# Swap by swap: a minibinder against a cupin domain

The target is a Cupin type-2 domain-containing protein.

Target sequence: MEISPNGSRASSIGPAENFTGHARRDPLFTAPAPSRMMGGSVTFDAGARTVWHTHPVGQMLVITSGAGRVGSWGGPVRDVGPGDVVWFAPGEKHWHGAAPDVGMSHIAIVEAEDGVSSDWLEPVTEAQYIGEAWS

Starting binder sequence: GSSGSGNSPEGRAIQRELDTLLAQFAAALQFGDEAEAERAAEALIRHVLKHGGRPREKAERYLERILRNKRVLYPDVVRRALRIIKASR

Here is the predicted structure of the unmutated complex.
Amino acid sequence: MEISPNGSRASSIGPAENFTGHARRDPLFTAPAPSRMMGGSVTFDAGARTVWHTHPVGQMLVITSGAGRVGSWGGPVRDVGPGDVVWFAPGEKHWHGAAPDVGMSHIAIVEAEDGVSSDWLEPVTEAQYIGEAWS
Amino acid sequence: GSSGSGNSPEGRAIQRELDTLLAQFAAALQFGDEAEAERAAEALIRHVLKHGGRPREKAERYLERILRNKRVLYPDVVRRALRIIKASR
């Protein structure tokens, strides 16, 4: 049994290459082999979001506070709130972030495949973020 | 003497530790800052330099896979680690 005390893990700011707006990242765990699980908490300011990206093995989000938005390529923007669980399938091009006027926090759980947990792509445009790009 | 005795109890322990270090490096890239990535890379390098063989080959494939992503974070950390590990052949 291993315990990682709260406050023992350094936060970082999500780099502009991978985020629009301000997001704080807080590492939570990296499971030792043979597990490939890892997790972090991400806190988005209102209007902030990831770029488009994929996960080779998928990603689970657990929404912990605030009001969130998620989207898949070509699909509708969906609102999410605390307690919601979002599953993105392997290879699914997607994004996630906060609502326009309310911040959001979630836990993200991913696995690495051959050392890759994410493939980061282009920024989410404003039209895509507000759900008007596909209509 | 280093040998690629991957199926012995000692070889399995070396491989398990390598896999843990690779996961720690992946987590630093996903959720950490550059200092965390540098520390994880240093630990990975030390393990690979100590054991060589199969651990070196796996670490090389891993780092090369990471660099295929054009938007990889802290790419200088990854490139330096790969360079040091390749030079240890």

All structures and outcomes here are computed predictions of the interface, not measurements.

## Asp19Tyr + Ala23Trp

Both swaps sit in the binder's first helix, where Asp19 grazes target Ala33 and Ala23 just reaches target Thr30 and Met38. The modelled interaction gets weaker, so the starting design remains the parent. The mutant has no reliable predicted placement; the aromatic rings may be too bulky here.

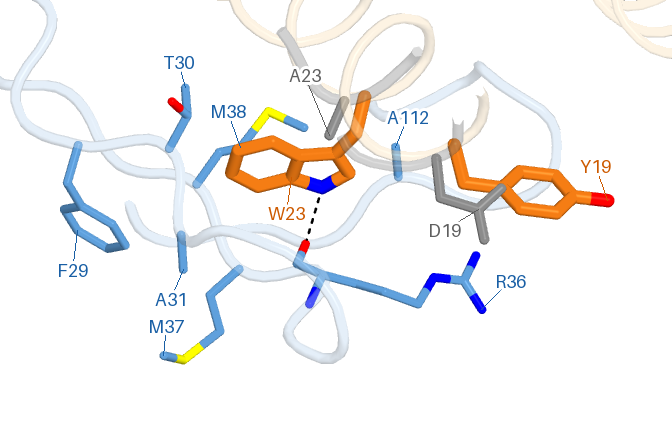
Ala23Trp + Asp19Tyr, with old side chains gray, new ones orange, and target residues including Thr30, Arg36 and Met38 blue. Throughout, dashed lines are the polar contacts of just the one model drawn; the text follows the consensus of the predictions, so the two can differ.

## Ala23Asn

Ala23, lightly touching target Thr30 and Met38, now changes alone. The modelled interaction becomes much stronger, and this mutant is the new parent. Asn23 hydrogen-bonds to the target backbone at Ala31 and Ser35, suggesting that a short amide suits this loop's exposed peptide groups. Binder Phe31, Ile66 and Asn69 also gain contacts.

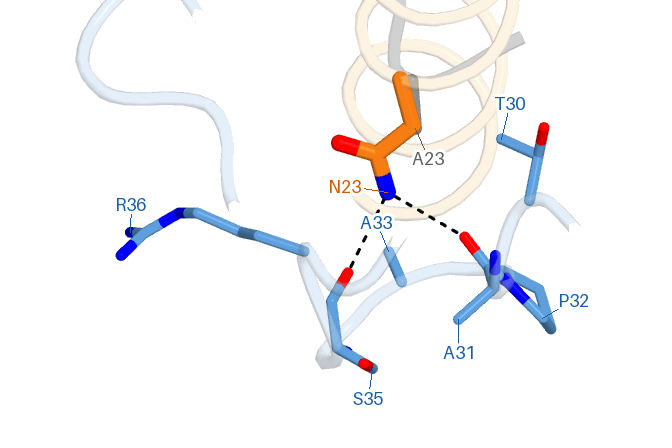
Ala23Asn beside target Thr30, Ala31 and Ser35.

## Gln30Asp + Tyr62Ser + Arg80Glu

In helix 1, Gln30 touches target Val110 and hydrogen-bonds to Ser117 and Ser118. Tyr62 in helix 3 lies against target Asp114 and Gly115, while Arg80 in helix 4 makes no lasting contact.

The modelled interaction hardly changes, and the parent stays. Asp30 keeps the serine bonds and Ser62 bonds to the backbone of target Asp114, but binder Phe31 loses target Met38 and Val110. Gains and losses may cancel.

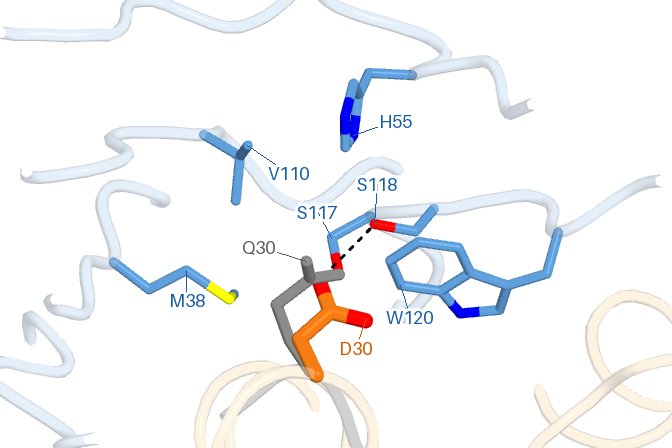
Gln30Asp near target Val110, Ser117 and Ser118.

## Arg16Glu + Asp19Ser + Arg65Lys

Arg16 and Asp19 in helix 1 skim target Ala33, and Arg65 in helix 3 rests on target Val116. This mutant is dropped, with a much weaker modelled interaction. Lys65 keeps that contact and adds a salt bridge to target Asp114, while binder Leu73 loses target Asn18. These changes don't explain so large a decline.

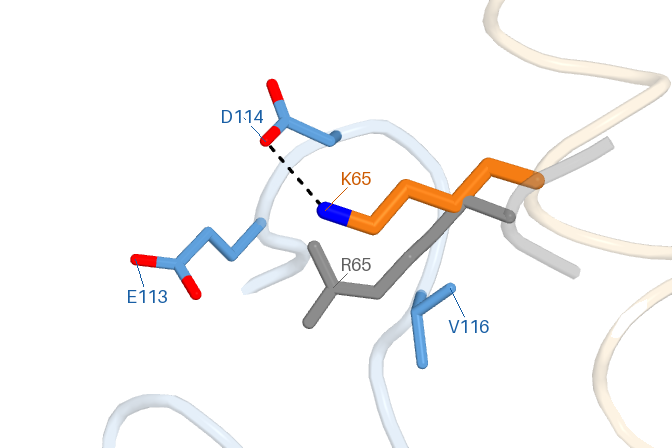
Arg65Lys with target Glu113, Asp114 and Val116.

## Phe31Leu + Arg65Leu + Leu73His

Phe31 in helix 1 covers target Pro27, Met38, Gly39, Gly40, Ala108 and Val110. Arg65 meets target Val116, and the loop residue Leu73 meets target Pro15 and Asn18.

The swaps greatly weaken the modelled interaction and are not kept. No dependable bound arrangement emerges. Leucine may cover the glycine-containing strand less well than a flat ring does, though any of the swaps could be responsible.

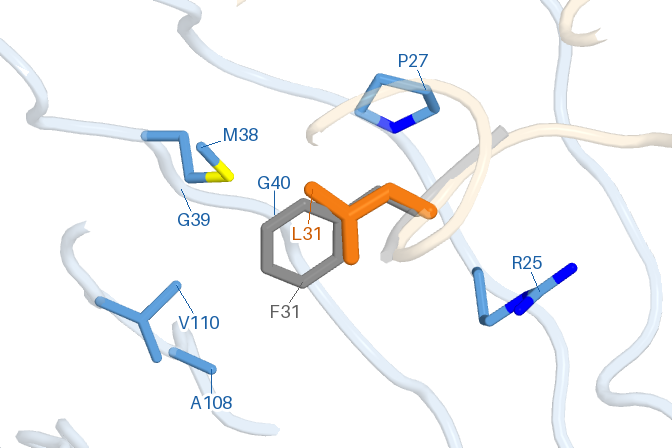
Phe31Leu among target Pro27, Met38, Gly39 and Gly40.

## Gln30Asp + Tyr62Thr

The parent's Gln30 bonds to target Ser117 and Ser118, and its Tyr62 leans on target Asp114 and Gly115. Swapping both leaves the modelled interaction about level, so the parent stands. Asp30 preserves the serine bonds and Thr62 bonds to the backbone of target Asp114. Binder Phe31 again loses target Met38 and Val110, possibly offsetting the gain.

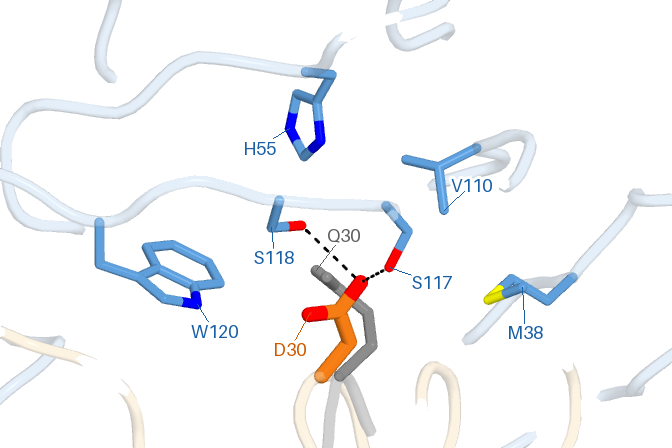
Gln30Asp alongside target Met38, Ser117 and Ser118.

## Tyr62Thr + Ile66Leu + Leu73Pro

Tyr62 and its helix 3 neighbour Ile66 both touch target Gly115, while Leu73 contacts target Pro15 and Asn18. The modelled interaction gets stronger, and all three swaps carry forward.

Thr62 bonds to the backbone of target Asp114, Leu66 meets target Val116, and Pro73 sits against target Trp120. Since Thr62 also appears in the previous, neutral mutant, the new nonpolar contacts may matter, but no swap is isolated.

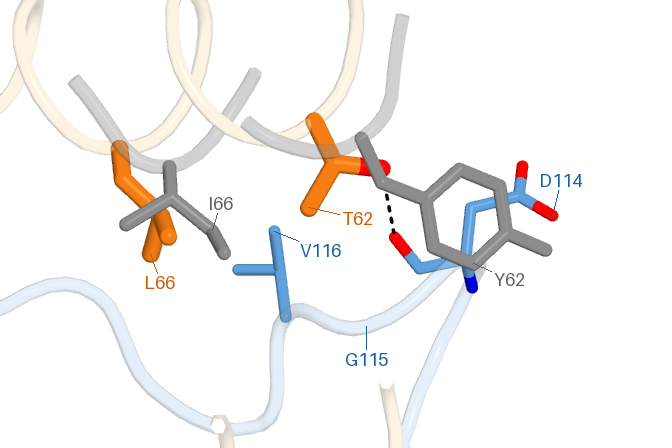
Tyr62Thr + Ile66Leu beside target Asp114, Gly115 and Val116.

## Gly32Asn

Gly32, in the loop after helix 1, hydrogen-bonds through its backbone to target Arg25. The modelled interaction holds steady, and the parent keeps glycine. Asn32 adds contact with target Pro27 and retains the bond, which apparently doesn't require glycine.

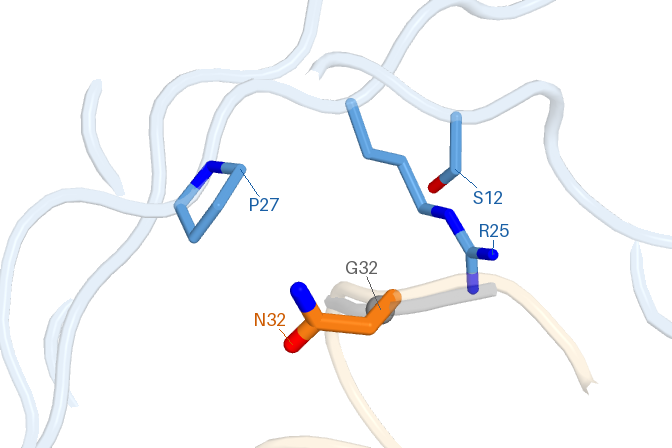
Gly32Asn with target Ser12, Arg25 and Pro27.

## Asp33Ser

In the same binder loop, Asp33 only brushes target Ser12. Serine makes little difference to the modelled interaction and is not adopted. Its contact is equally faint, so the charge here probably contributes little.

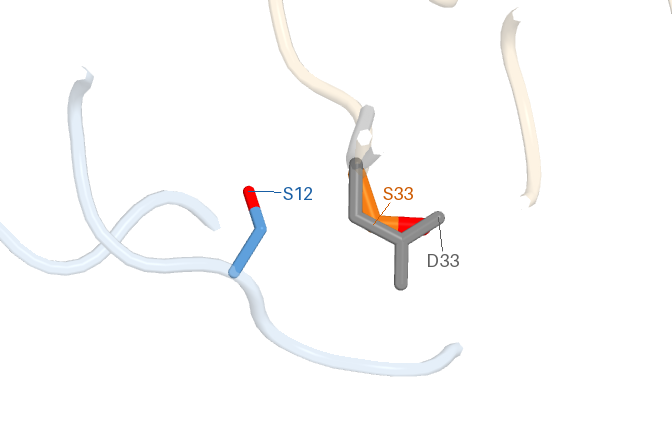
Asp33Ser near target Ser12.

## Thr20Phe + Asn69Lys + Arg71His

Thr20 in helix 1 touches target Pro32 and bonds to the backbone of target Ala33. In the loop after helix 3, Asn69 contacts target Asp119 and Trp120. Arg71 lies along target Trp120 to Pro123 and hydrogen-bonds to Glu17, Asn18 and Leu121.

A much weaker modelled interaction leaves the parent in place. Lys69 gains a salt bridge to target Asp119, but His71 loses the Glu17 bond and Phe20 the Ala33 bond. Binder Asn23 also loses its hydrogen bonds. Perhaps the phenyl ring disrupts this polar patch, though the other swaps could share the blame.

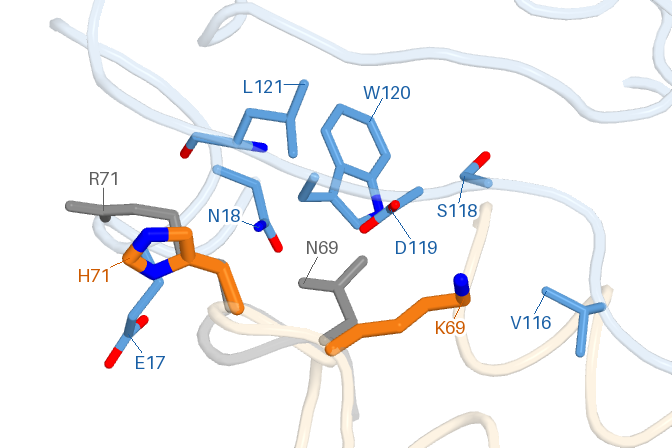
Arg71His + Asn69Lys near target Glu17, Asp119 and Trp120.

## Leu22Arg + Arg71Tyr

Leu22 in helix 1 scarcely reaches target Gly115, whereas Arg71 runs along the target strand carrying Trp120. Together the swaps strengthen the modelled interaction, making this mutant the parent.

Arg22 lies against target Asp114 and Gly115 and bonds to the Asp114 backbone. Tyr71 covers target Trp120, Leu121 and Glu122, keeping its backbone bond to Asn18 but losing the bonds to Glu17 and Leu121. Arginine's reach may suit the acidic loop, and tyrosine's ring the strand; their contributions can't be separated.

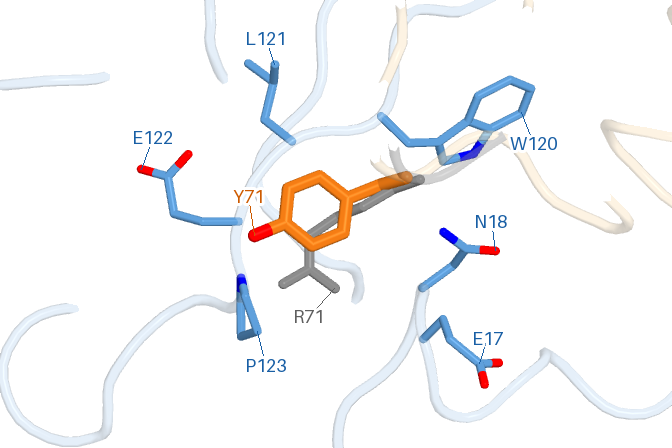
Arg71Tyr with target Asn18, Trp120, Leu121 and Glu122.

## Arg16Met

Binder Arg16 now rests against target Ala33. With methionine, the modelled interaction is essentially unchanged, and the parent is retained. Met16 also reaches target Pro34, but this peripheral contact seems to add little.

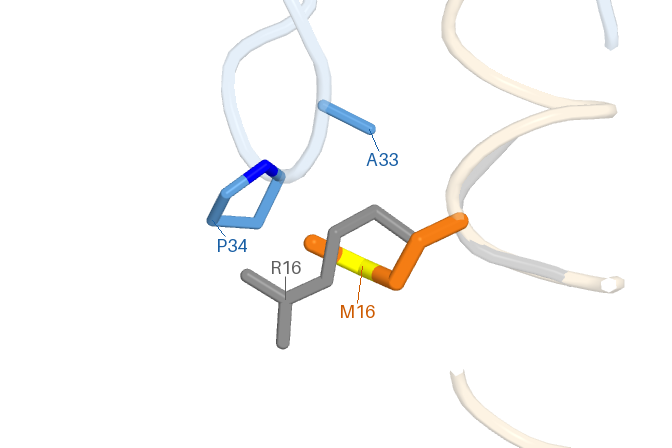
Arg16Met beside target Ala33 and Pro34.

## Asp33Ala

Binder Asp33, still just skimming target Ser12, becomes alanine. Again the modelled interaction barely moves, and the swap is left behind. The methyl side chain offers only faint contact with target Ser12 and Arg25, consistent with a tolerant position.

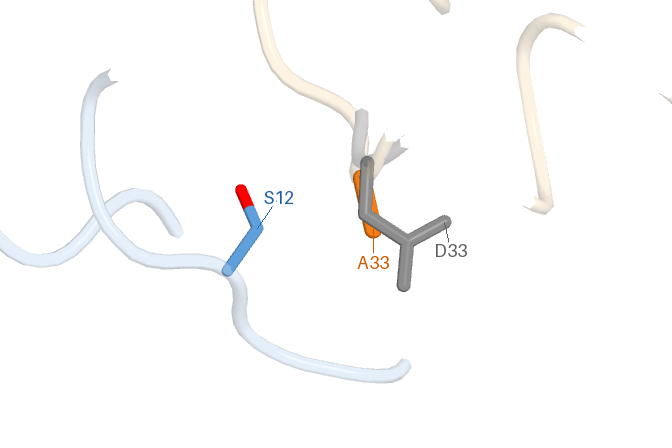
Asp33Ala next to target Ser12.

## Ala27Leu + Leu66Tyr + Tyr71Phe

Ala27 in helix 1 nestles against target Thr30 and Met38. Leu66 touches target Val116, and Tyr71 spans target Trp120 to Glu122. The modelled interaction weakens, so the parent remains.

Phe71 keeps the same partners, Tyr66 bonds to the backbone of target Gly115, and Leu27 adds target Pro27 and Phe29. However, binder Asn23 loses its bond to target Ala31, and binder Phe31 loses target Met38. The added bulk may displace these neighbours.

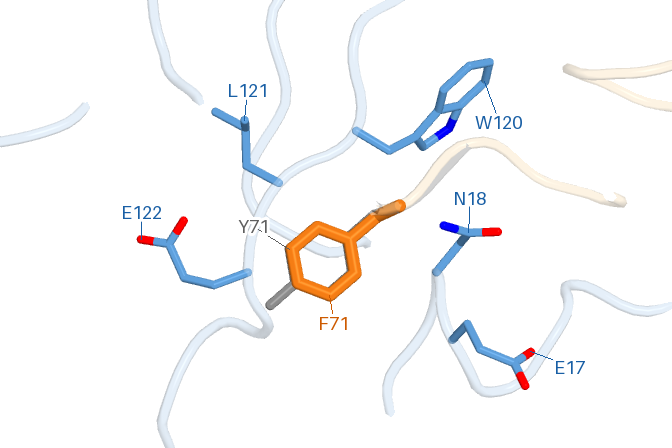
Tyr71Phe among target Asn18, Trp120 and Leu121.

## Asp19Gly

Binder Asp19 makes only glancing contact with target Ala33. Removing its side chain leaves the modelled interaction much as it was, and the parent unchanged. Gly19 is similarly distant, suggesting that the aspartate does little at the interface.

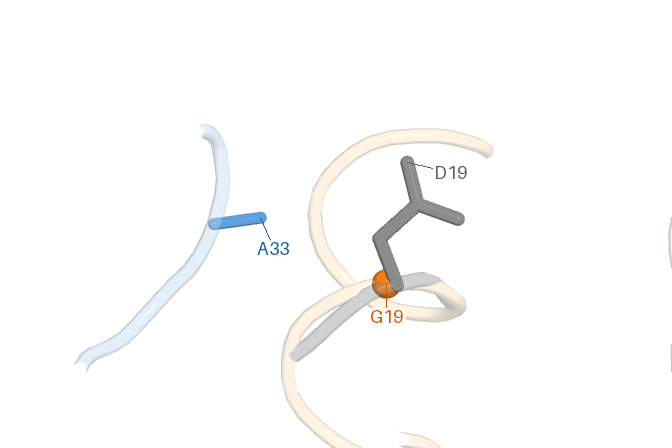
Asp19Gly near target Ala33.

## Ala26Ile + Ala27Tyr + Phe31Arg

Ala26, Ala27 and Phe31 share a face of helix 1, all touching target Met38. The modelled interaction is far weaker, and the swaps are discarded. The mutant cannot be placed on the target with confidence. Larger side chains may crowd this close fit, and arginine brings charge to a largely nonpolar patch.

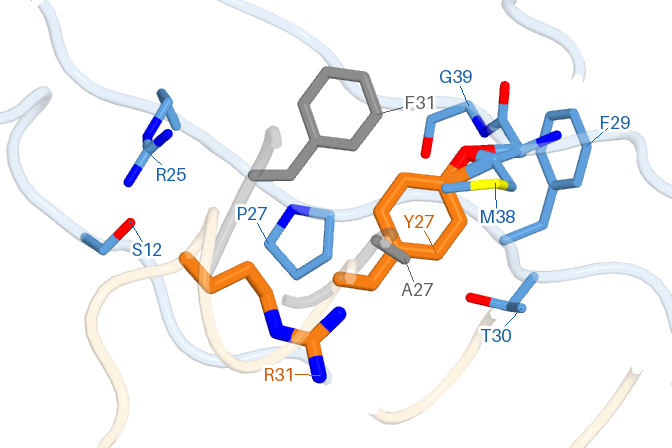
Phe31Arg + Ala27Tyr with target Pro27, Thr30 and Met38.

## Leu22Arg + Ala23Asn + Tyr62Thr + Ile66Leu + Arg71Tyr + Leu73Pro

The best design in the series carries these six swaps. Its interface is confidently predicted, and its modelled interaction is much stronger than the starting design's.

Final binder sequence: GSSGSGNSPEGRAIQRELDTLRNQFAAALQFGDEAEAERAAEALIRHVLKHGGRPREKAERTLERLLRNKYVPYPDVVRRALRIIKASR

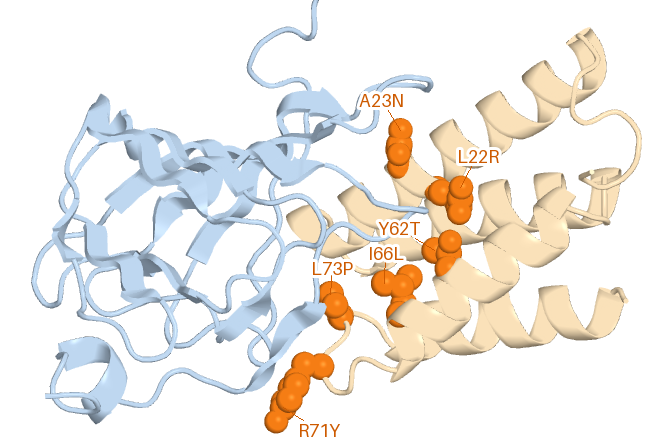
The final complex, with the target pale blue, the binder pale orange and side chains that differ from the start as orange spheres.

## What this target wants from a binder

On binder helix 1, the predictions favor short polar side chains that bond to the target backbone between Ala31 and Ser35. Asn23 has the clearest evidence, with Thr20 beside it. They also favor keeping small Ala26 and Ala27 and aromatic Phe31 over the strands around target Met38, although those positions change only in combinations.

At the target loop from Asp114 to Val116, the favored binder offers hydrogen bonds from Arg22 and Thr62 and nonpolar contact from Leu66, while retaining Arg65. The rings of binder Tyr71 and Pro73 cover target Trp120. Binder positions 16, 19, 32 and 33 tolerate the single swaps tried.

The predictions disfavor combinations that put bulky side chains at binder positions 20, 23, 26 or 27, or that replace Phe31. An extra salt bridge is no guarantee either: mutants that gain one through Lys65 or Lys69 still have much weaker modelled interactions.